User: A histidine set among valines marks this site on an Ig-like domain-containing protein from an unclassified Aquabacterium. The binder is a nanobody, and both chains are numbered sequentially.

Target: MSDILFWHNSEVLHVIPPDEDNQAARITFSAAAVERAGMPGFLKPVELVLVQARLTGPVSSCMGSISEGSCRVGSGMVRQLTLPWVSDGAVQLTLQFHNGSTLLIEAASAHCVPGPDTRFIESYAC

Starting binder: QVQLVQSGGGLVQAGGSLRLSCAASVRISSIVLMGWYRQAPGKQRELVADIFIGDVTRYADSGKGRFTISRDNAKNTVYLQMNRLKPEDTAVYYCHAYLLSAPPRRAWGQGTQVTVSS

Structure prediction before any mutation:
């Protein structure tokens, strides 16, 4: 049983840029929009890690609901993530937020591997 | 079924060091993430550190700067080096692995007690 993460309507808590000690950027989802065996819902919490990342955009404003996302891995487009997800090449991620902010991330690789304490909440259960 | 066998742990005085080991029964290529969680009495289980395939690491704030996670791919073993231990580090430490199987699944070690006396 695999969870499929969609960019649209996933909720971002914050984006943590890389620093001198950590070359990975992290997108923390307070609620990631997913389907589990066809059942729509949310995973919380989930983190997308982007390795050797370069960020373009107003990082501190890149929060809240995602209106649109696009992801390229190598020459291919990745429209959704089957979790656990590991990129097989360099990543170009563009996220548009409902607040009007746009974030571009270029990275050598990326992964999204939910922790053991991540909870799935069915959409109709809220 | 995948087994995670933990070793290390025990009693140590504050300021001391311990090294925890976690060996997996399957080839490392089946494991996307290995790491350590701990649980003290009356507290929720919390992440300590994990290491992703390709050696990307993550540390909880409680052990940052004192703990180091490392991986020996030839032995399918992950190590947690814990330095400058504090009584607050007293807990049962559990190894965790996320396996890329069909379907993906998680495995847990048996737990090892770490006790730090003042």
């Amino acid at each position: 049983m695999s969870d499929i993460l969609f960019w649209h309507n996933s909720e971002v808590l914050h984006v943590i840029p890389p620093d001198e000690d950590n070359q990975a950027a992290r997108i923390t989802f307070s609620a990631a929009a997913v389907e589990r065996a066809g059942m729509p819902g949310f995973l919380k919490p989930v983190e997308l890690v982007l390795v050797q990342a370069r960020l373009t955009g107003p990082v501190s404003s890149c929060m809240g609901s995602i209106s649109e996302g696009s992801c390229r891995v190598g020459s291919g487009m990745v429209r959704q993530l089957t979790l656990p997800w590991v990129s097989d090449g360099a990543v170009q991620l563009t996220l548009q937020f409902h607040n009007g902010s746009t974030l571009l991330i270029e990275a050598a690789s990326a992964h999204c591997v939910p922790g053991p304490d991540t909870r799935f909440i069915e959409s109709y259960a809220c | 079924q995948v087994q995670l066998v933990q070793s290390g742990g025990g009693l140590v005085q504050a300021g001391g060091s311990l090294r925890l080991s976690c060996a997996a029964s399957v080839r490392i290529s089946s494991i996307v993430l290995m790491g350590w969680y701990r649980q003290a009495p009356g507290k929720q289980r919390e992440l300590v550190a994990d290491i992703f395939i390709g050696d990307v690491t993550r540390y909880a704030d409680s052990g940052k700067g004192r703990f180091t996670i490392s991986r020996d791919n030839a032995k399918n073993t992950v190590y947690l080096q814990m330095n400058r231990l504090k009584p607050e580090d007293t807990a049962v430490y559990y190894c965790h692995a996320y396996l890329l199987s069909a379907p993906p699944r998680r495995a847990w070690g048996q737990g090892t007690q770490v006790t730090v006396s003042s």

Model: All structures and binding outcomes here are computed, not measured. Each candidate is compared with the template, the best design so far.

User: Is p.Ser30Asp + p.Tyr98Arg likely to hurt the interaction?

Model: Yes, predicted binding weakens, with no reliable pose. In CDR1, Ser30 has no lasting contact, while CDR3's Tyr98 rests on the target's Pro84 and Val113. Charge may suit that nonpolar patch poorly, though neither mutation is tested alone.

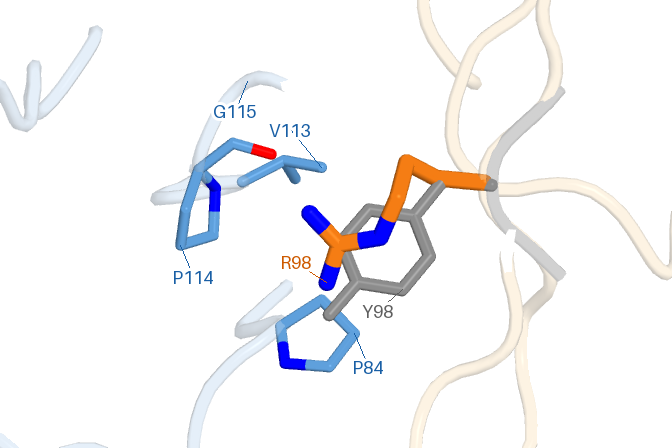
The p.Tyr98Arg mutation is overlaid on the template's pose near Pro84 and Val113, with old side chain gray, new orange and target blue. These views use one predicted model apiece and draw its polar contacts as dashes; the text counts only contacts that most of the models share.

User: Does p.Thr57Val improve affinity?

Model: No, predicted affinity is steady, so the template stays. Thr57 in CDR2 hydrogen-bonds to the target's Arg26 through the backbone, whereas valine only grazes Asn22 and Arg26. That bond seems dispensable.

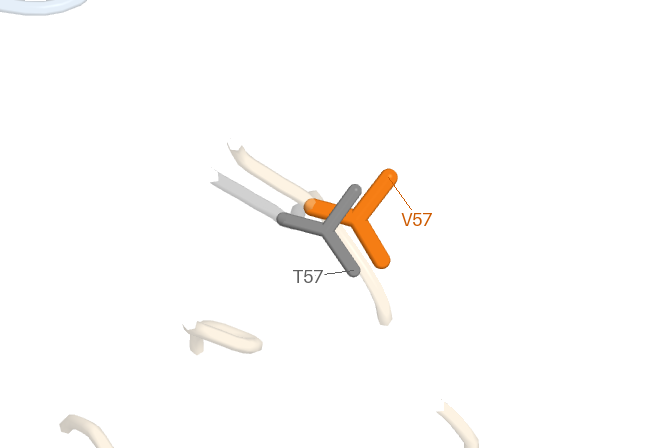
Here p.Thr57Val appears with no target residue near enough to draw.

User: With p.Arg58Gly + p.Tyr98Trp + p.Arg106Asn, is the complex more or less stable?

Model: Much less stable, the model suggests, and no convincing pose emerges. In the template, CDR2's Arg58 forms a salt bridge with the target's Glu47, and CDR3's Arg106 hydrogen-bonds to the backbone of Pro114 and Gly115. Removing both while enlarging residue 98 disturbs several anchors at once.

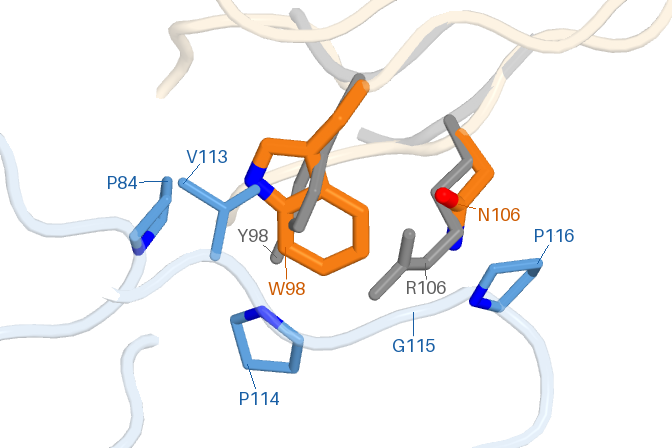
Overlaid on the template's pose, p.Tyr98Trp + p.Arg106Asn appears beside Pro84 and Val113 through Pro116.

User: Would p.Ile53Arg harm binding?

Model: No, it should help greatly, and this candidate becomes the template. Ile53 in CDR2 makes no persistent contact, but arginine reaches the target's Asp88, and that salt bridge plausibly explains the gain. The binder's Leu100 also picks up Val86, while its Phe52 loses Val113.

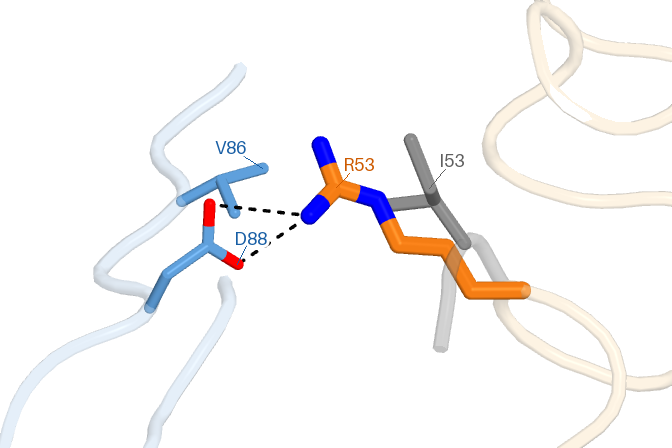
The p.Ile53Arg mutation is shown with Val86 and Asp88.

User: Does p.Phe52Gln + p.Tyr98Met raise affinity?

Model: Yes, predicted affinity improves, and both mutations carry forward. CDR2's Phe52 lies against the target's Val86 and His111; glutamine instead hydrogen-bonds to that histidine. Met98 keeps Val113 but loses Pro84 here. The binder's Val32 settles against Val86, His111 and Val113, while its Val56 leaves Val51. Trading rings for flexible chains may allow a closer fit.

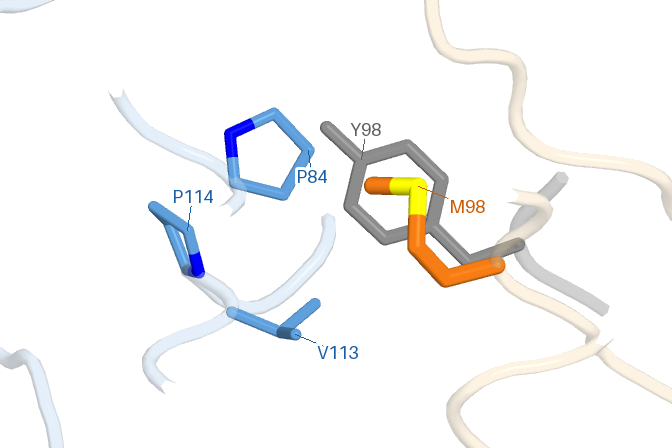
The p.Tyr98Met mutation is shown with Pro84, Val113 and Pro114.

User: How would p.Leu33Ile + p.Arg53Ser + p.Asp55Val affect stability?

Model: The modelled complex is far less stable. CDR1's residue 33 touches the target's Val113 either way, and CDR2's residue 55 stays peripheral. Arg53, which in this template leans on Val86, gives way to a serine hydrogen-bonded to His111, and the binder's Val32 loses both those target residues. Shortening the arginine is a plausible but unproven cause.

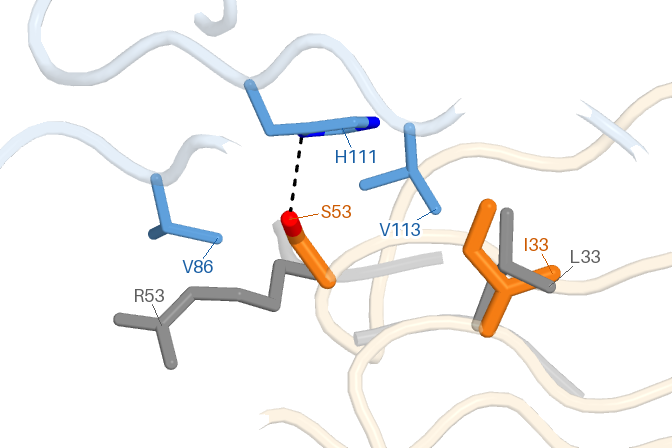
Here p.Leu33Ile + p.Arg53Ser appears with Val86, His111 and Val113.

User: Is p.Leu33Ile + p.Thr57Val + p.Leu100Met likely to hurt?

Model: No, it is predicted to help, giving a new template. Ile33 retains the target's Val113, and CDR3's Met100 covers Pro84 and Val86 as leucine does. Val57 keeps a backbone hydrogen bond to Asn22 but drops threonine's other bonds to Asn22 and Arg26, and the binder's Val32 loses Val86. These contacts do not explain the improvement.

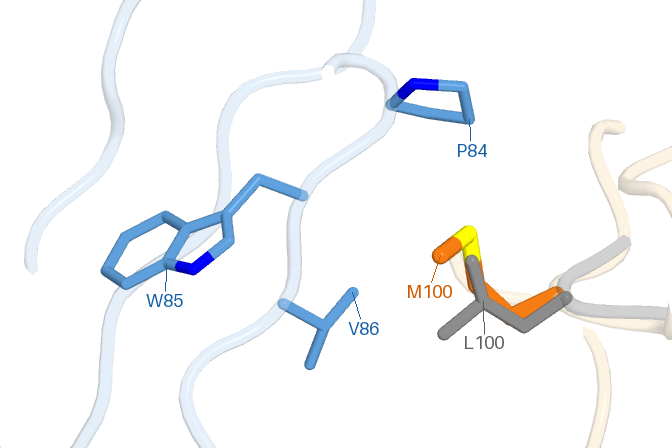
The p.Leu100Met mutation is shown with Pro84, Trp85 and Val86.

User: Is affinity higher with p.Asp55Gln + p.Met100Trp?

Model: No, predicted affinity drops sharply, leaving no dependable pose. Asp55 only brushes the target's Asn22, whereas Met100 fits against Pro84 and Val86. Tryptophan may be too bulky there, although the glutamine could contribute.

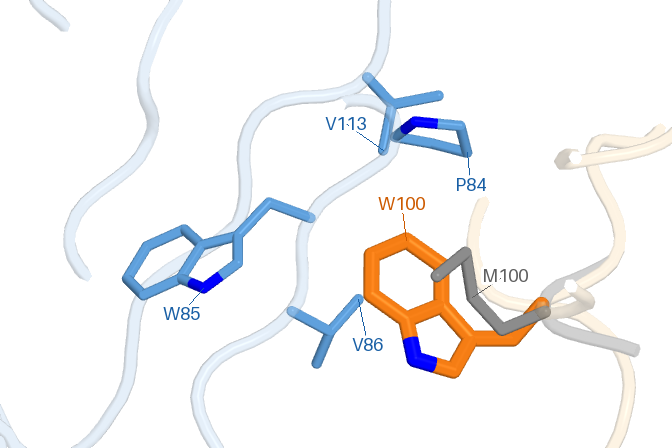
Overlaid on the template's pose, p.Met100Trp appears with Pro84, Trp85, Val86 and Val113.

User: Would p.Val56Met make the complex more or less stable?

Model: Far less stable, by prediction. CDR2's Val56 sits on the target's Ala24 and Val49. Methionine adds Asn22 and Arg26, but the binder's Val32 loses Val113, and framework Arg45 loses its salt bridge to Asp117. The longer side chain may lever distant contacts apart.

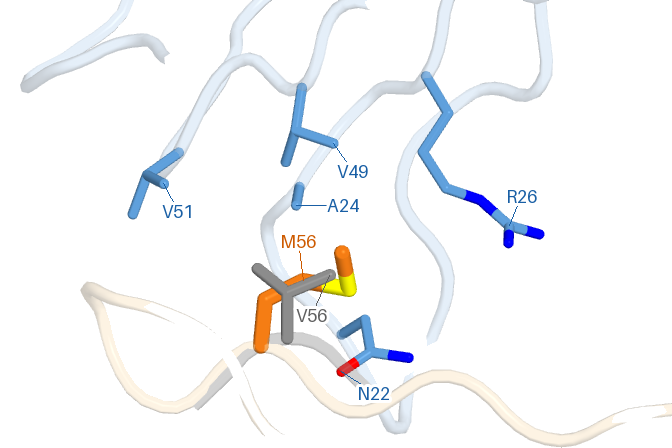
The p.Val56Met mutation is shown among Asn22, Ala24, Arg26, Val49 and Val51.

User: Does p.Arg58Phe damage the interaction?

Model: Yes, it likely hurts badly. Arg58 pairs with the target's Glu47, despite the like charge of nearby Arg26. Phenylalanine cannot form that bridge, and the binder adopts another pose, with the ring on the target's Gly57 and Pro58. The charge pair probably helps fix the orientation.

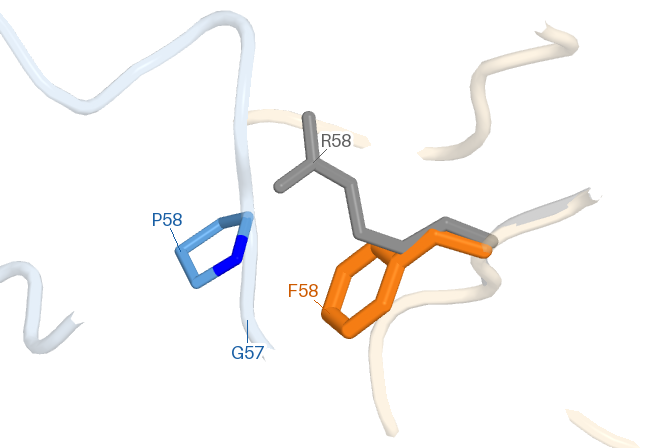
Here p.Arg58Phe appears by Gly57 and Pro58, with the old binder overlaid on the new pose.

User: Does p.Ile33Lys + p.Gln52Asn + p.Arg106Thr strengthen binding?

Model: No, expected affinity falls steeply, and the pose is uncertain. Lysine puts charge where Ile33 meets the target's Val113, asparagine may fall short of His111, and threonine lacks arginine's reach toward the Pro114 and Gly115 backbone. Any of these could be responsible.

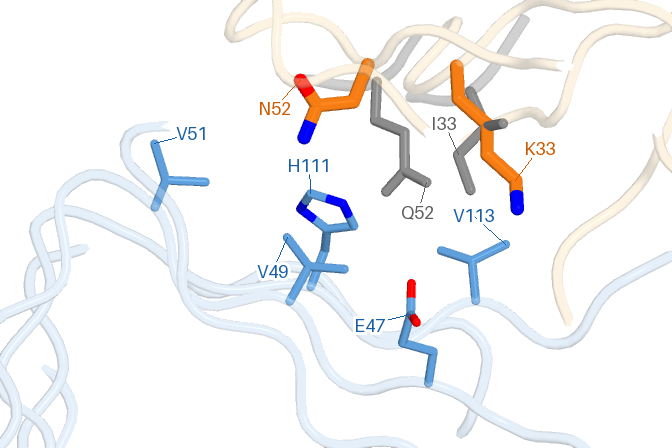
Overlaid on the template's pose, p.Ile33Lys + p.Gln52Asn appears near Glu47, Val49, His111 and Val113.

User: What happens to stability with p.Val32Ala + p.Gly54Arg + p.Pro104Ala?

Model: Predicted stability is much lower, with no trustworthy pose. CDR1's Val32 contacts the target's His111 and Val113, and CDR3's Pro104 contacts Pro84, so the alanines trim nonpolar surface. CDR2's Gly54 skims Val51, where arginine might not fit. Their effects cannot be separated.

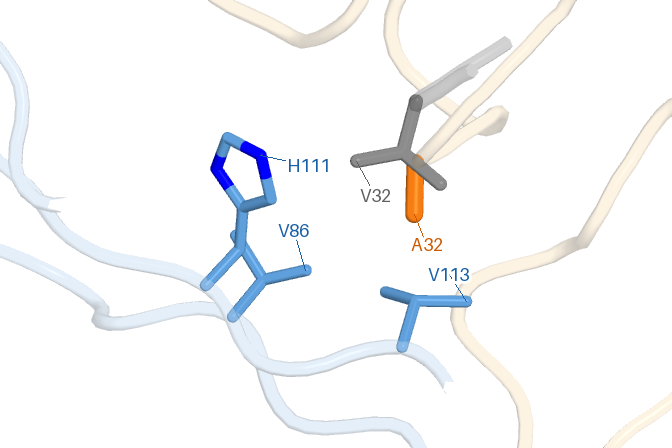
The p.Val32Ala mutation is shown with Val86, His111 and Val113.

User: Is p.Arg58His likely to hurt?

Model: Yes, severely, according to the model. The bridge to the target's Glu47 disappears, and histidine lands on Gly57 and Pro58 in a different pose, as phenylalanine does. Being shorter and mostly uncharged, it apparently cannot replace arginine.

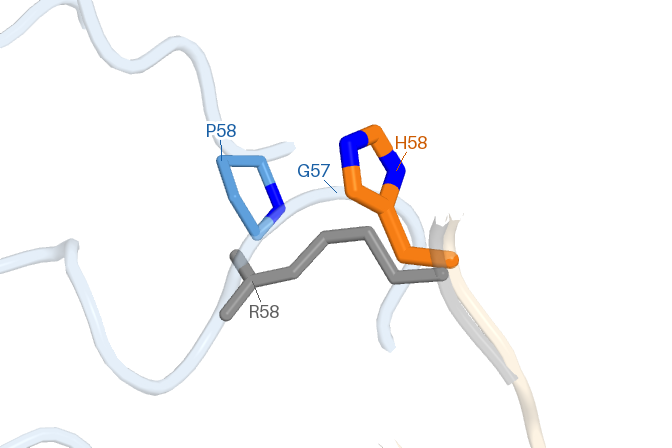
Here p.Arg58His appears by Gly57 and Pro58, with the old binder overlaid on the new pose.

User: Does p.Arg53Lys + p.His96Tyr improve affinity?

Model: No, computed affinity drops heavily, and the pose shifts. Residue 53 moves from the target's Val86 to Val51, while CDR3's residue 96 loses its hold on Pro116. Some new packing appears, including framework Leu47 on Pro116, but the binder's Arg45 loses Asp117, Val32 loses Val113 and Val56 loses Ala24. Keeping the positive charge at 53 is not enough in this pairing.

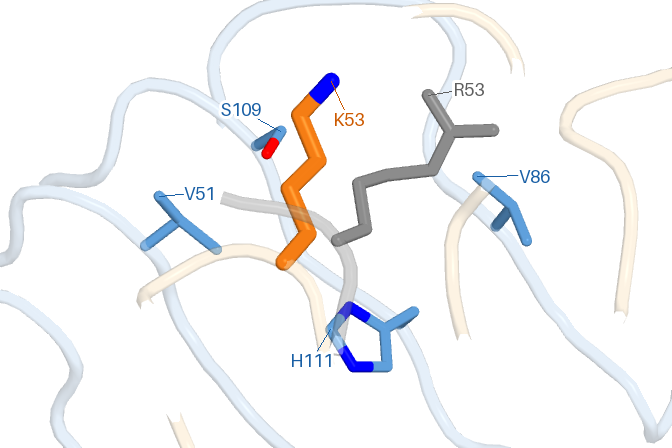
The p.Arg53Lys mutation is shown with Val51, Val86, Ser109 and His111.

User: Is the complex more or less stable with p.Gln52Phe + p.Arg53Glu + p.Met98Leu?

Model: Much less stable in the prediction, with no settled pose. Phenylalanine cannot make glutamine's hydrogen bond to the target's His111, and leucine reshapes the side chain over Pro84 and Val113. Since earlier templates tolerate Phe52, repulsion between Glu53 and the target's Asp88 is a likelier suspect, though not isolated.

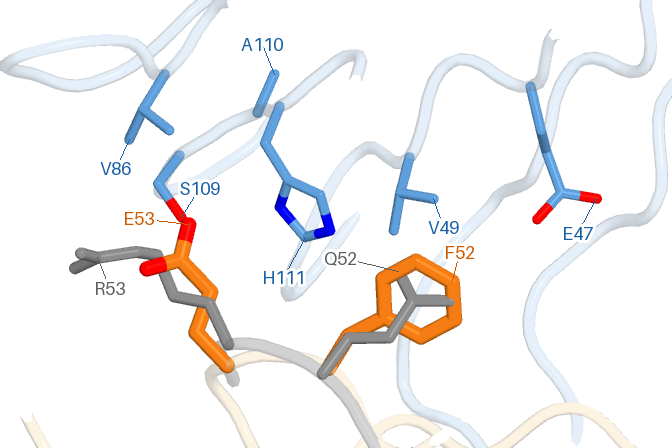
Overlaid on the template's pose, p.Gln52Phe + p.Arg53Glu appears near Glu47, Val49, Val86 and His111.

User: Would p.Pro104Leu weaken the interaction?

Model: Yes, predicted binding is weaker. Both residues touch the target's Pro84, so contacts do not explain it. Proline's rigidity may help hold CDR3 in shape.

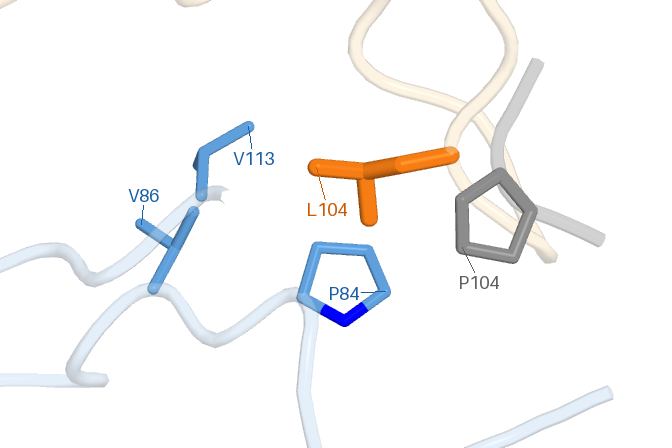
The p.Pro104Leu mutation is shown with Pro84, Val86 and Val113.

User: Which design is best overall?

Model: The template carrying p.Leu33Ile + p.Phe52Gln + p.Ile53Arg + p.Thr57Val + p.Tyr98Met + p.Leu100Met is predicted to bind far better than the start, with a confidently modelled interface.

Final binder: QVQLVQSGGGLVQAGGSLRLSCAASVRISSIVIMGWYRQAPGKQRELVADIQRGDVVRYADSGKGRFTISRDNAKNTVYLQMNRLKPEDTAVYYCHAMLMSAPPRRAWGQGTQVTVSS

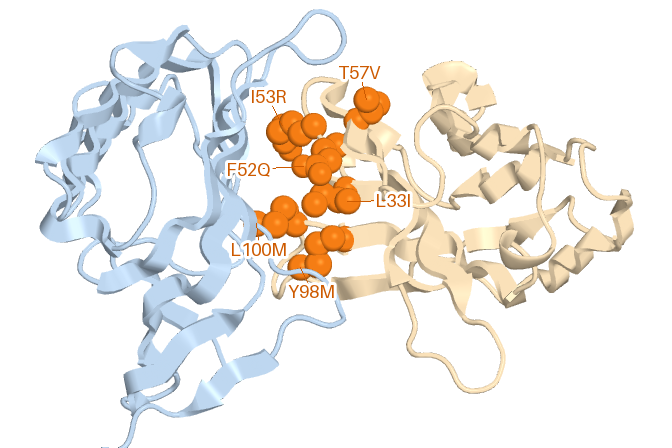
The whole complex shows the target in pale blue, the binder in pale orange and mutated side chains as orange spheres.

User: What does this target want from a binder?

Model: The predictions favor moderately sized nonpolar side chains over the target's Pro84, Val86 and Val113, supplied by Val32, Ile33, Met98, Met100 and Pro104. They also favor compact Val56 against Ala24 and Val49. The binder's Tyr37, His96 and Trp108 surround the target's Pro116.

Long polar side chains complete the interface: Gln52 bonds to the target's His111, Arg58 to Glu47, Arg45 to Asp117, and Arg106 to the Pro114 and Gly115 backbone. Arginine at 53 gives the clearest single gain, although in the final model it rests on Val86 rather than bridging to Asp88.

The predictions argue against replacing Arg58 with a ring, lengthening Val56 or swapping Pro104 for leucine. Less certainly, because those mutations come in groups, they discourage losing Arg53 and putting charge or tryptophan against the nonpolar patch.